# Tuning a nanobody against a COX assembly protein

The target is a COX assembly mitochondrial protein from Pucciniomycotina.

Target sequence: METLSRREEEVLRKSLKSDALKTCDPVVRDFAQCTEGRTVSIVWTCRKPLRAMQDCLRIHMSQDVVDQAKVDFLARRKASAQGAQPVISQAQMPSA

Starting nanobody (both chains numbered sequentially): EVQLVESGGGLVQAGGSLRLSCVASGITISNSKLAWYRQPPGNERDWVATIYGRRISYADSVKGRFTVSRDNAKNTLYLQMNSLEPEDTATYYCWDLTSSIWGQGTLVTVSS

Here is the predicted structure of the unmutated complex.
């Protein structure tokens, strides 16, 4: 059974959080703009952009996204090990 | 430079279908993280769907009705919209995360 190391999982989760914020940036900015100059009733007044931001972030930070990202990471790690044929490409590798 | 051009919008009756296209230049669709957003008239933008590599994510309001796909040979992103509802009325945009470039949008009007 293949799993991610603790370090691999930390890097992956940080990357996913960054990706979610970038993906949802337009709705995050729409909410931020709605809150400019307001200190009272932000939850009520900005409820629509707040909901749009929350819905976007929830989906991109969901366990389903995390699980799929782990599957994709393991598939890439496996393909990299199998696709790198030592006979043909060992001399052309850029790293040690 | 990155340019995105949306097309395929129009007037359609509720329950109908429409396919939007987003033709890209300056980027390669297969290597890019792209999203569909929409802005209903007089309202804030909503996230619709995102594609990056094999990962495709959908907003709950469109899951099961909308499908994202791409044609790498034409460098084009598609949004297939089925079972359209009046609430889907909006200007639809494609957006490239890396460059933060938007297209000009294509209007979809769903009448009841």
């Amino acid at each position: 059974m293949e799993t991610l190391s603790r370090r691999e999982e930390e890097v992956l989760r940080k990357s996913l959080k960054s990706d979610a914020l970038k993906t949802c940036d337009p709705v995050v900015r729409d909410f931020a703009q709605c809150t400019e100059g307001r200190t009272v009733s932000i939850v009520w007044t900005c409820r629509k952009p707040l909901r749009a931001m929350q819905d976007c972030l929830r989906i991109h930070m969901s366990q389903d996204v995390v699980d799929q990202a782990k599957v994709d990471f393991l598939a890439r790690r496996k393909a990299s090990a199998q696709g790198a044929q030592p006979v043909i490409s060992q001399a052309q590798m850029p790293s040690a | 430079e990155v340019q995105l051009v949306e097309s395929g919008g129009g007037l359609v009756q509720a329950g109908g279908s429409l396919r939007l296209s987003c033709v890209a230049s300056g980027i390669t669709i297969s290597n890019s993280k792209l999203a569909w957003y929409r802005q209903p008239p007089g309202n804030e933008r909503d996230w619709v769907a995102t594609i990056y590599g094999r990962r495709i994510s959908y907003a709950d309001s469109v899951k099961g009705r909308f499908t994202v796909s791409r044609d790498n040979a034409k460098n084009t992103l598609y949004l297939q919209m089925n079972s359209l509802e009046p609430e889907d009325t909006a200007t639809y945009y494609c957006w490239d995360l890396t460059s933060s470039i938007w297209g000009q949008g294509t209007l979809v009007t769903v009448s009841s």

All structures here are modeled, so every binding effect is a prediction rather than a measurement.

## 1. S57L

The binder's Ser57, in CDR2, only grazes target Ile59 and His60. How does S57L bind compared with the starting design?

Prediction: Much more tightly, making it the current lead. Leucine rests against target His60 and Val65, probably covering a greasy patch that serine leaves open.

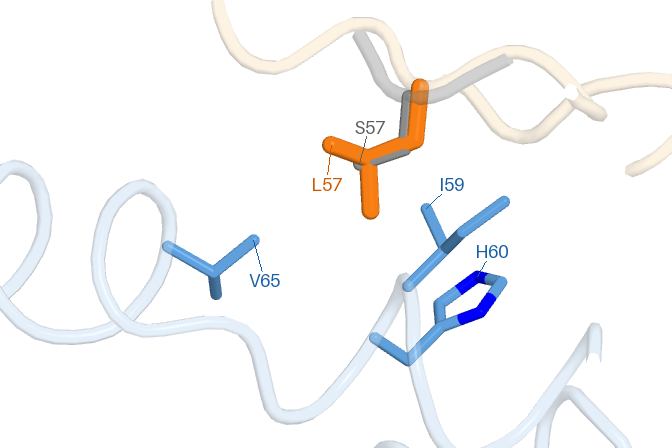
S57L beside target Ile59, His60 and Val65, with the old side chain gray, the new one orange and target residues blue. Only one of the repeated predictions is pictured each time, with dashes for its possible hydrogen bonds; the description keeps to bonds found in a majority of the models.

## 2. T50M

CDR2's Thr50 touches target Thr23 and His60, hydrogen bonding to the latter. If only improvements make the cut, does T50M qualify?

Prediction: It doesn't; binding drops sharply, and no reliable complex emerges. Methionine lacks the hydroxyl and may be too long for this spot.

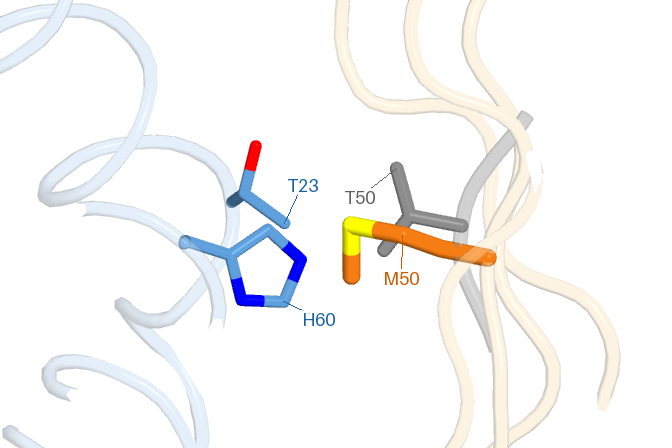
T50M with target Thr23 and His60.

## 3. L97I

In CDR3, Leu97 leans on target Lys22. Does L97I make the binder less effective?

Prediction: No, more effective, and it becomes the current lead. Isoleucine reaches both Lys22 and Thr23 on the target, while framework Glu44 gains contact with target Asp30. Branching nearer the backbone seems to suit this helix surface.

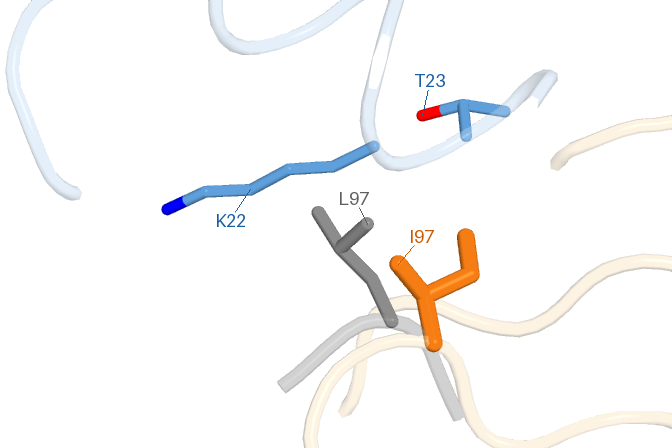
L97I with target Lys22 and Thr23.

## 4. Y58K, A59M, W95V and I97E

CDR2's Tyr58 and Ala59 brush target Ile59. In CDR3, Trp95 lies against target Thr23 and Pro26, and Ile97 against Lys22 and Thr23. Would this candidate be preferred over the current lead?

Prediction: No, the lead binds far better. The candidate finds no dependable pose. Losing hydrophobic packing in CDR3 is a plausible cause, but the four mutations cannot be separated.

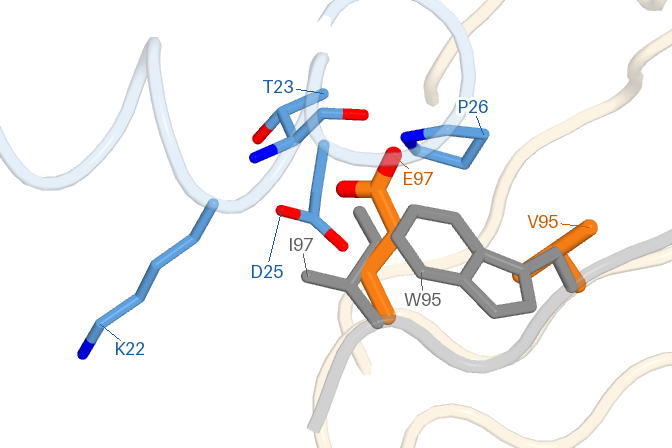
I97E and W95V laid onto the earlier design's pose, with target Lys22, Thr23, Asp25 and Pro26.

## 5. S99N

CDR3's Ser99 has no lasting contact with the target. Does S99N tend to improve or spoil binding?

Prediction: It seems to do neither, so the lead stays. Asparagine also remains clear of the target.

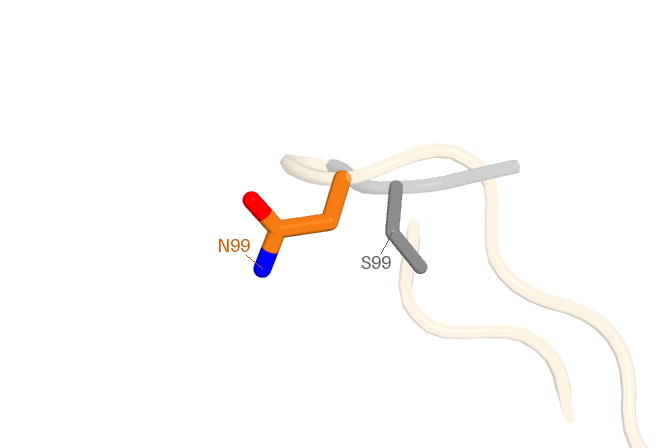
S99N, with no target residue close enough to draw.

## 6. G53A, R54S, L57I and I97Y

In CDR2, Gly53 is free of the target, Arg54 forms a salt bridge with its Asp72, and Leu57 touches its His60 and Val65. Binder Ile97 meets target Lys22 and Thr23. Does this set raise, lower or preserve binding?

Prediction: It lowers it, and is dropped. Tyr97 adds a hydrogen bond to target Asp19, and Ile57 touches target Ile59 and His60. But Ser54 gives up the salt bridge, and framework Arg45 loses contacts with target Pro26 and Asp30. Those losses may outweigh the gains.

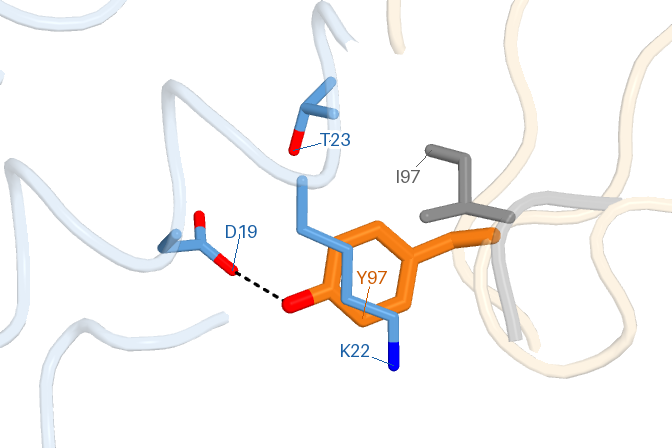
I97Y with target Asp19, Lys22 and Thr23.

## 7. I29V, N31T and S100K

CDR1's Ile29 and Asn31 and CDR3's Ser100 all lack steady target contacts. How does this candidate bind compared with the current lead?

Prediction: About the same, so it is not kept. Lys100 lands near the target's similarly charged Arg29, while binder Lys33 gains a salt bridge to target Asp19. These effects may offset each other.

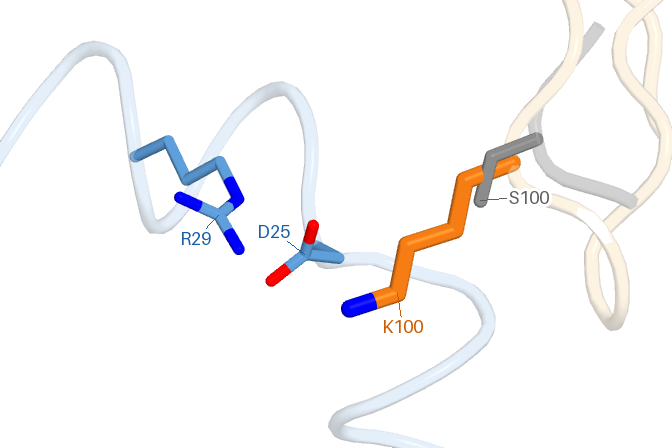
S100K with target Asp25 and Arg29.

## 8. R55Q, L57E and Y58R

Along CDR2, Arg55 touches target Gln68, Leu57 covers His60 and Val65, and Tyr58 skims Ile59. Does this trio qualify as an improvement?

Prediction: It doesn't; binding falls steeply. All three new side chains make only glancing contact. Charged Glu57 on a largely nonpolar patch is a likely culprit, though it is not tested alone.

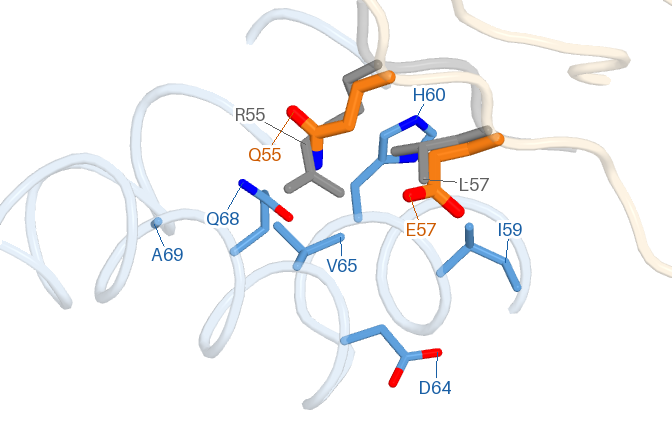
L57E and R55Q with target Ile59, His60, Val65 and Gln68.

## 9. I29V

CDR1's Ile29 sits away from the interface. Does I29V alone make the binder less effective?

Prediction: No, about equally effective, and the lead is unchanged. Valine does not reach the target either.

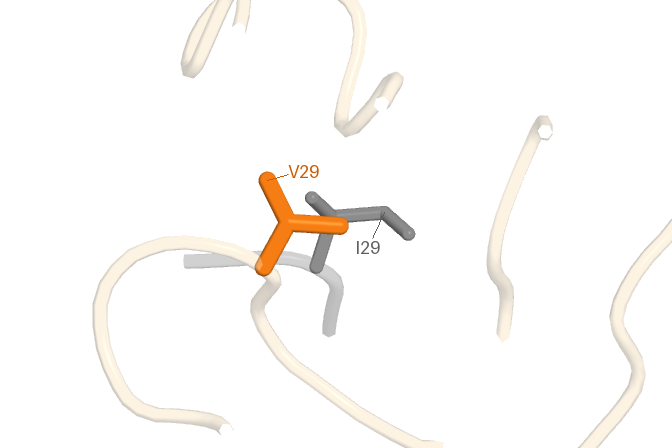
I29V, with no target residue within drawing range.

## 10. Y52F

CDR2's Tyr52 has no persistent target partner. Would Y52F be preferred over the current lead?

Prediction: No, neither binds better. Phenylalanine gains no contact, and the hydroxyl appears dispensable.

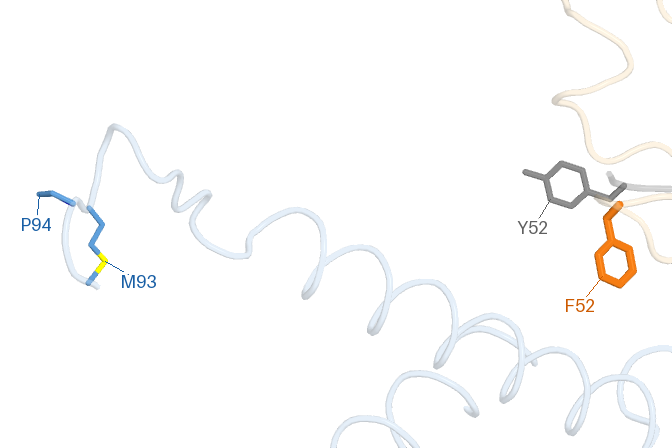
Y52F with target Met93 and Pro94.

## 11. N31T, K33P, Y52N and S100K

Of these binder residues, only CDR1's Lys33 holds the target, through a hydrogen bond to Thr23. Do the four mutations improve or spoil binding?

Prediction: They improve it, and all four join the current lead. Pro33 gives up the hydrogen bond, but Lys100 now pairs with target Asp25, despite Arg29 nearby, and binder Arg55 touches target Val65. N31T and S100K brought no gain in candidate 7, so K33P or Y52N may matter, alone or in combination with them.

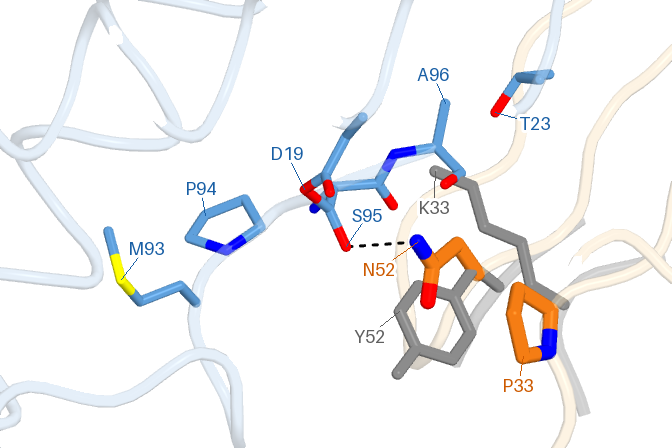
Y52N and K33P with target Asp19, Thr23, Met93 and Pro94.

## 12. I97N

Binder Ile97 rests on target Lys22 and Thr23. Does I97N raise, lower or preserve binding?

Prediction: It lowers it. Asparagine keeps both neighbors and hydrogen bonds to Thr23, while binder Arg45 slips off target Pro26. The new bond probably cannot repay the cost of pulling a polar group out of water.

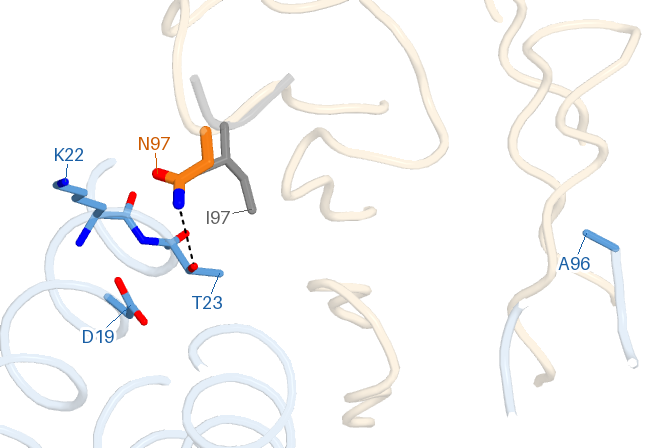
I97N with target Asp19, Lys22 and Thr23.

## 13. W95T

Binder Trp95 spans target Thr23 and Pro26. How does W95T bind compared with the current lead?

Prediction: More weakly. Threonine loses both contacts, apparently being too small to replace the broad ring, and framework Tyr37 parts from target Val27.

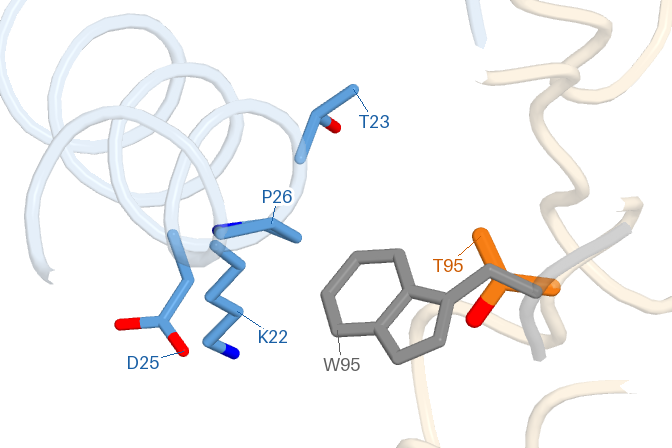
W95T with target Lys22, Thr23, Asp25 and Pro26.

## 14. L57W

Binder Leu57 now sits against target Ile59, His60 and Val65. Does L57W make the cut as an improvement?

Prediction: It doesn't; binding goes down. Tryptophan touches the same residues, but binder Arg55 leaves target Val65 and pairs with Asp72. The bulky ring may disturb how the loop settles.

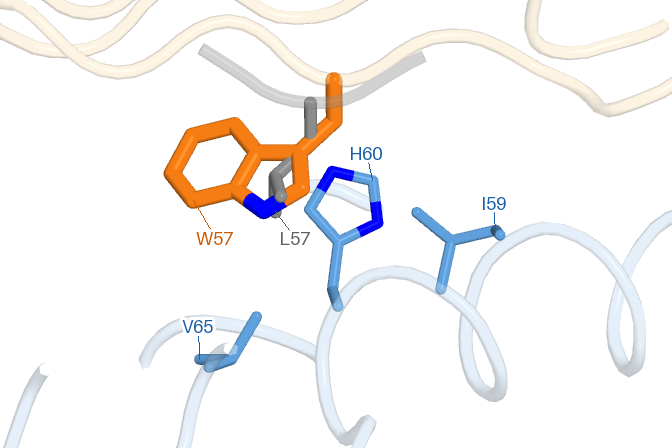
L57W with target Ile59, His60 and Val65.

## 15. I97H

Binder Ile97 again starts against target Lys22 and Thr23. Does I97H make the binder less effective?

Prediction: Yes, less effective. Histidine hydrogen bonds to Thr23, including its backbone, but binder Trp95 loses its hold on that residue. As with asparagine, polar bonds seem a poor trade for isoleucine's fit.

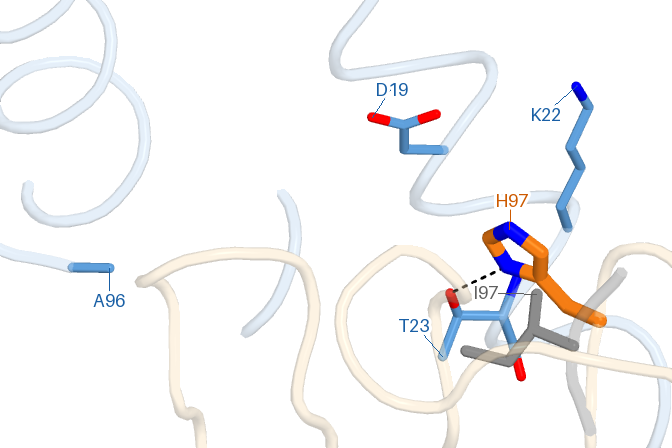
I97H with target Asp19, Lys22 and Thr23.

## 16. K100I

Binder Lys100 forms a salt bridge with target Asp25, close to Arg29. Would K100I be preferred over the current lead?

Prediction: No, the lead binds far better, and the candidate has no trustworthy pose. Earlier leads managed with serine here, so the lost bridge may be only part of the story. A greasy side chain may also sit badly beside these charges.

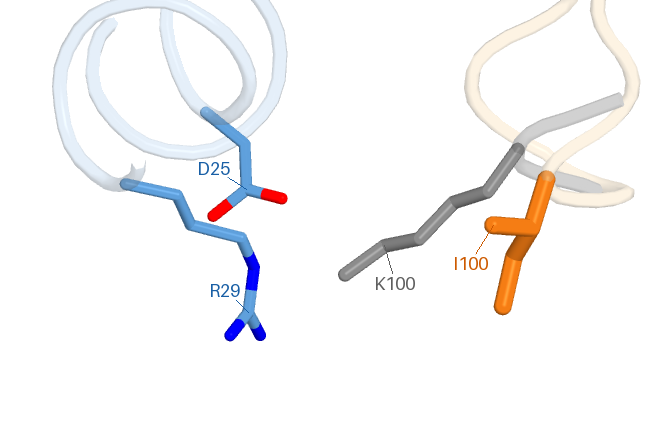
K100I laid onto the earlier design's pose, with target Asp25 and Arg29.

## 17. R55L

Binder Arg55 leans on target Val65. Does R55L tend to improve or spoil binding?

Prediction: Apparently neither, so arginine stays. Leucine keeps the Val65 contact, suggesting that the positive charge is not essential.

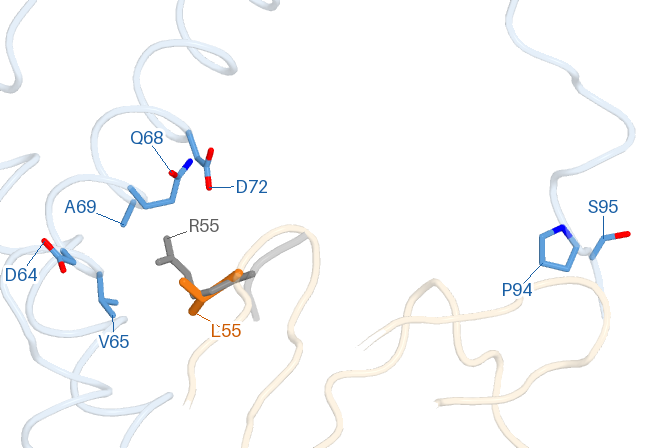
R55L with target Asp64, Val65, Gln68 and Asp72.

## 18. G53V, R55Y and L57I

In CDR2, Gly53 has no steady partner, Arg55 touches target Val65, and Leu57 covers Ile59, His60 and Val65. Does this set raise, lower or preserve binding?

Prediction: It raises it, and all three are kept. Tyr55 spreads across target Leu16, Val65 and Gln68, Ile57 retains leucine's contacts, and Val53 grazes target Asp72. Binder Arg54 gains a hydrogen bond to target Ser15 and a salt bridge to Asp19. The wider CDR2 footprint likely helps, though no single mutation can claim the credit.

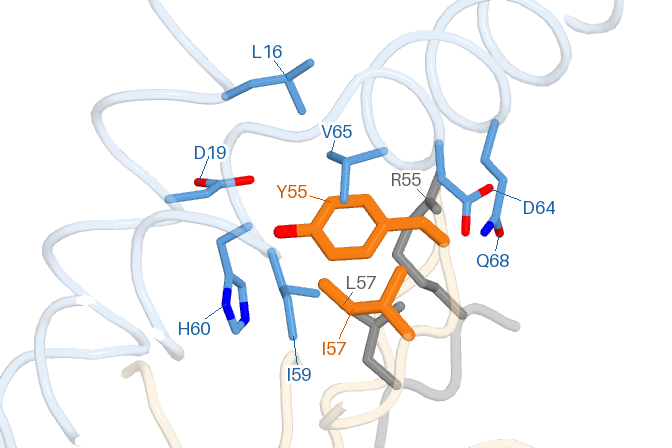
L57I and R55Y with target Leu16, Ile59, His60, Val65 and Gln68.

## What this target wants

Candidate 18 is the best overall, with a confidently modeled interface and far stronger predicted binding than the start. It carries N31T, K33P, Y52N, G53V, R55Y, S57I, L97I and S100K.

Final sequence: EVQLVESGGGLVQAGGSLRLSCVASGITISTSPLAWYRQPPGNERDWVATINVRYIIYADSVKGRFTVSRDNAKNTLYLQMNSLEPEDTATYYCWDITSKIWGQGTLVTVSS

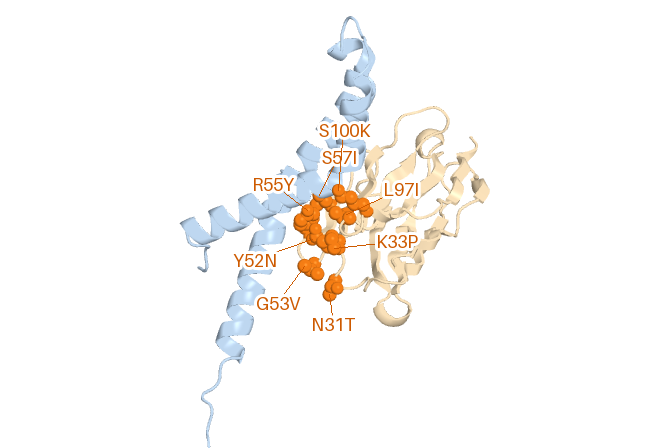
The final complex, with the target pale blue, the binder pale orange and side chains that differ from the start as orange spheres.

The predictions favor close packing on two helical patches. Around target Lys22, Thr23 and Pro26, they favor the binder's large Trp95 ring and branched, nonpolar Ile97. Around target Ile59, His60 and Val65, they favor leucine or isoleucine at binder position 57, with small Thr50 hydrogen bonding to His60. Tyr55 and Arg54 extend this surface in the best design, although their individual value is unresolved.

The framework contributes too, though these residues were never varied. Its Tyr37 and Trp102 meet target Pro26, Trp47 meets Cys56, Ile59 and His60, and Arg45 and Asp60 form salt bridges with target Asp30 and Arg58, respectively.

Binder position 100 seems to suit a polar side chain, even though Lys100's salt bridge is not among the final contacts. Conservative swaps at binder positions 29, 52 and 99 make little predicted difference. The models argue against methionine at 50, tryptophan at 57, isoleucine at 100, shrinking Trp95, and trading Ile97's packing for hydrogen bonds.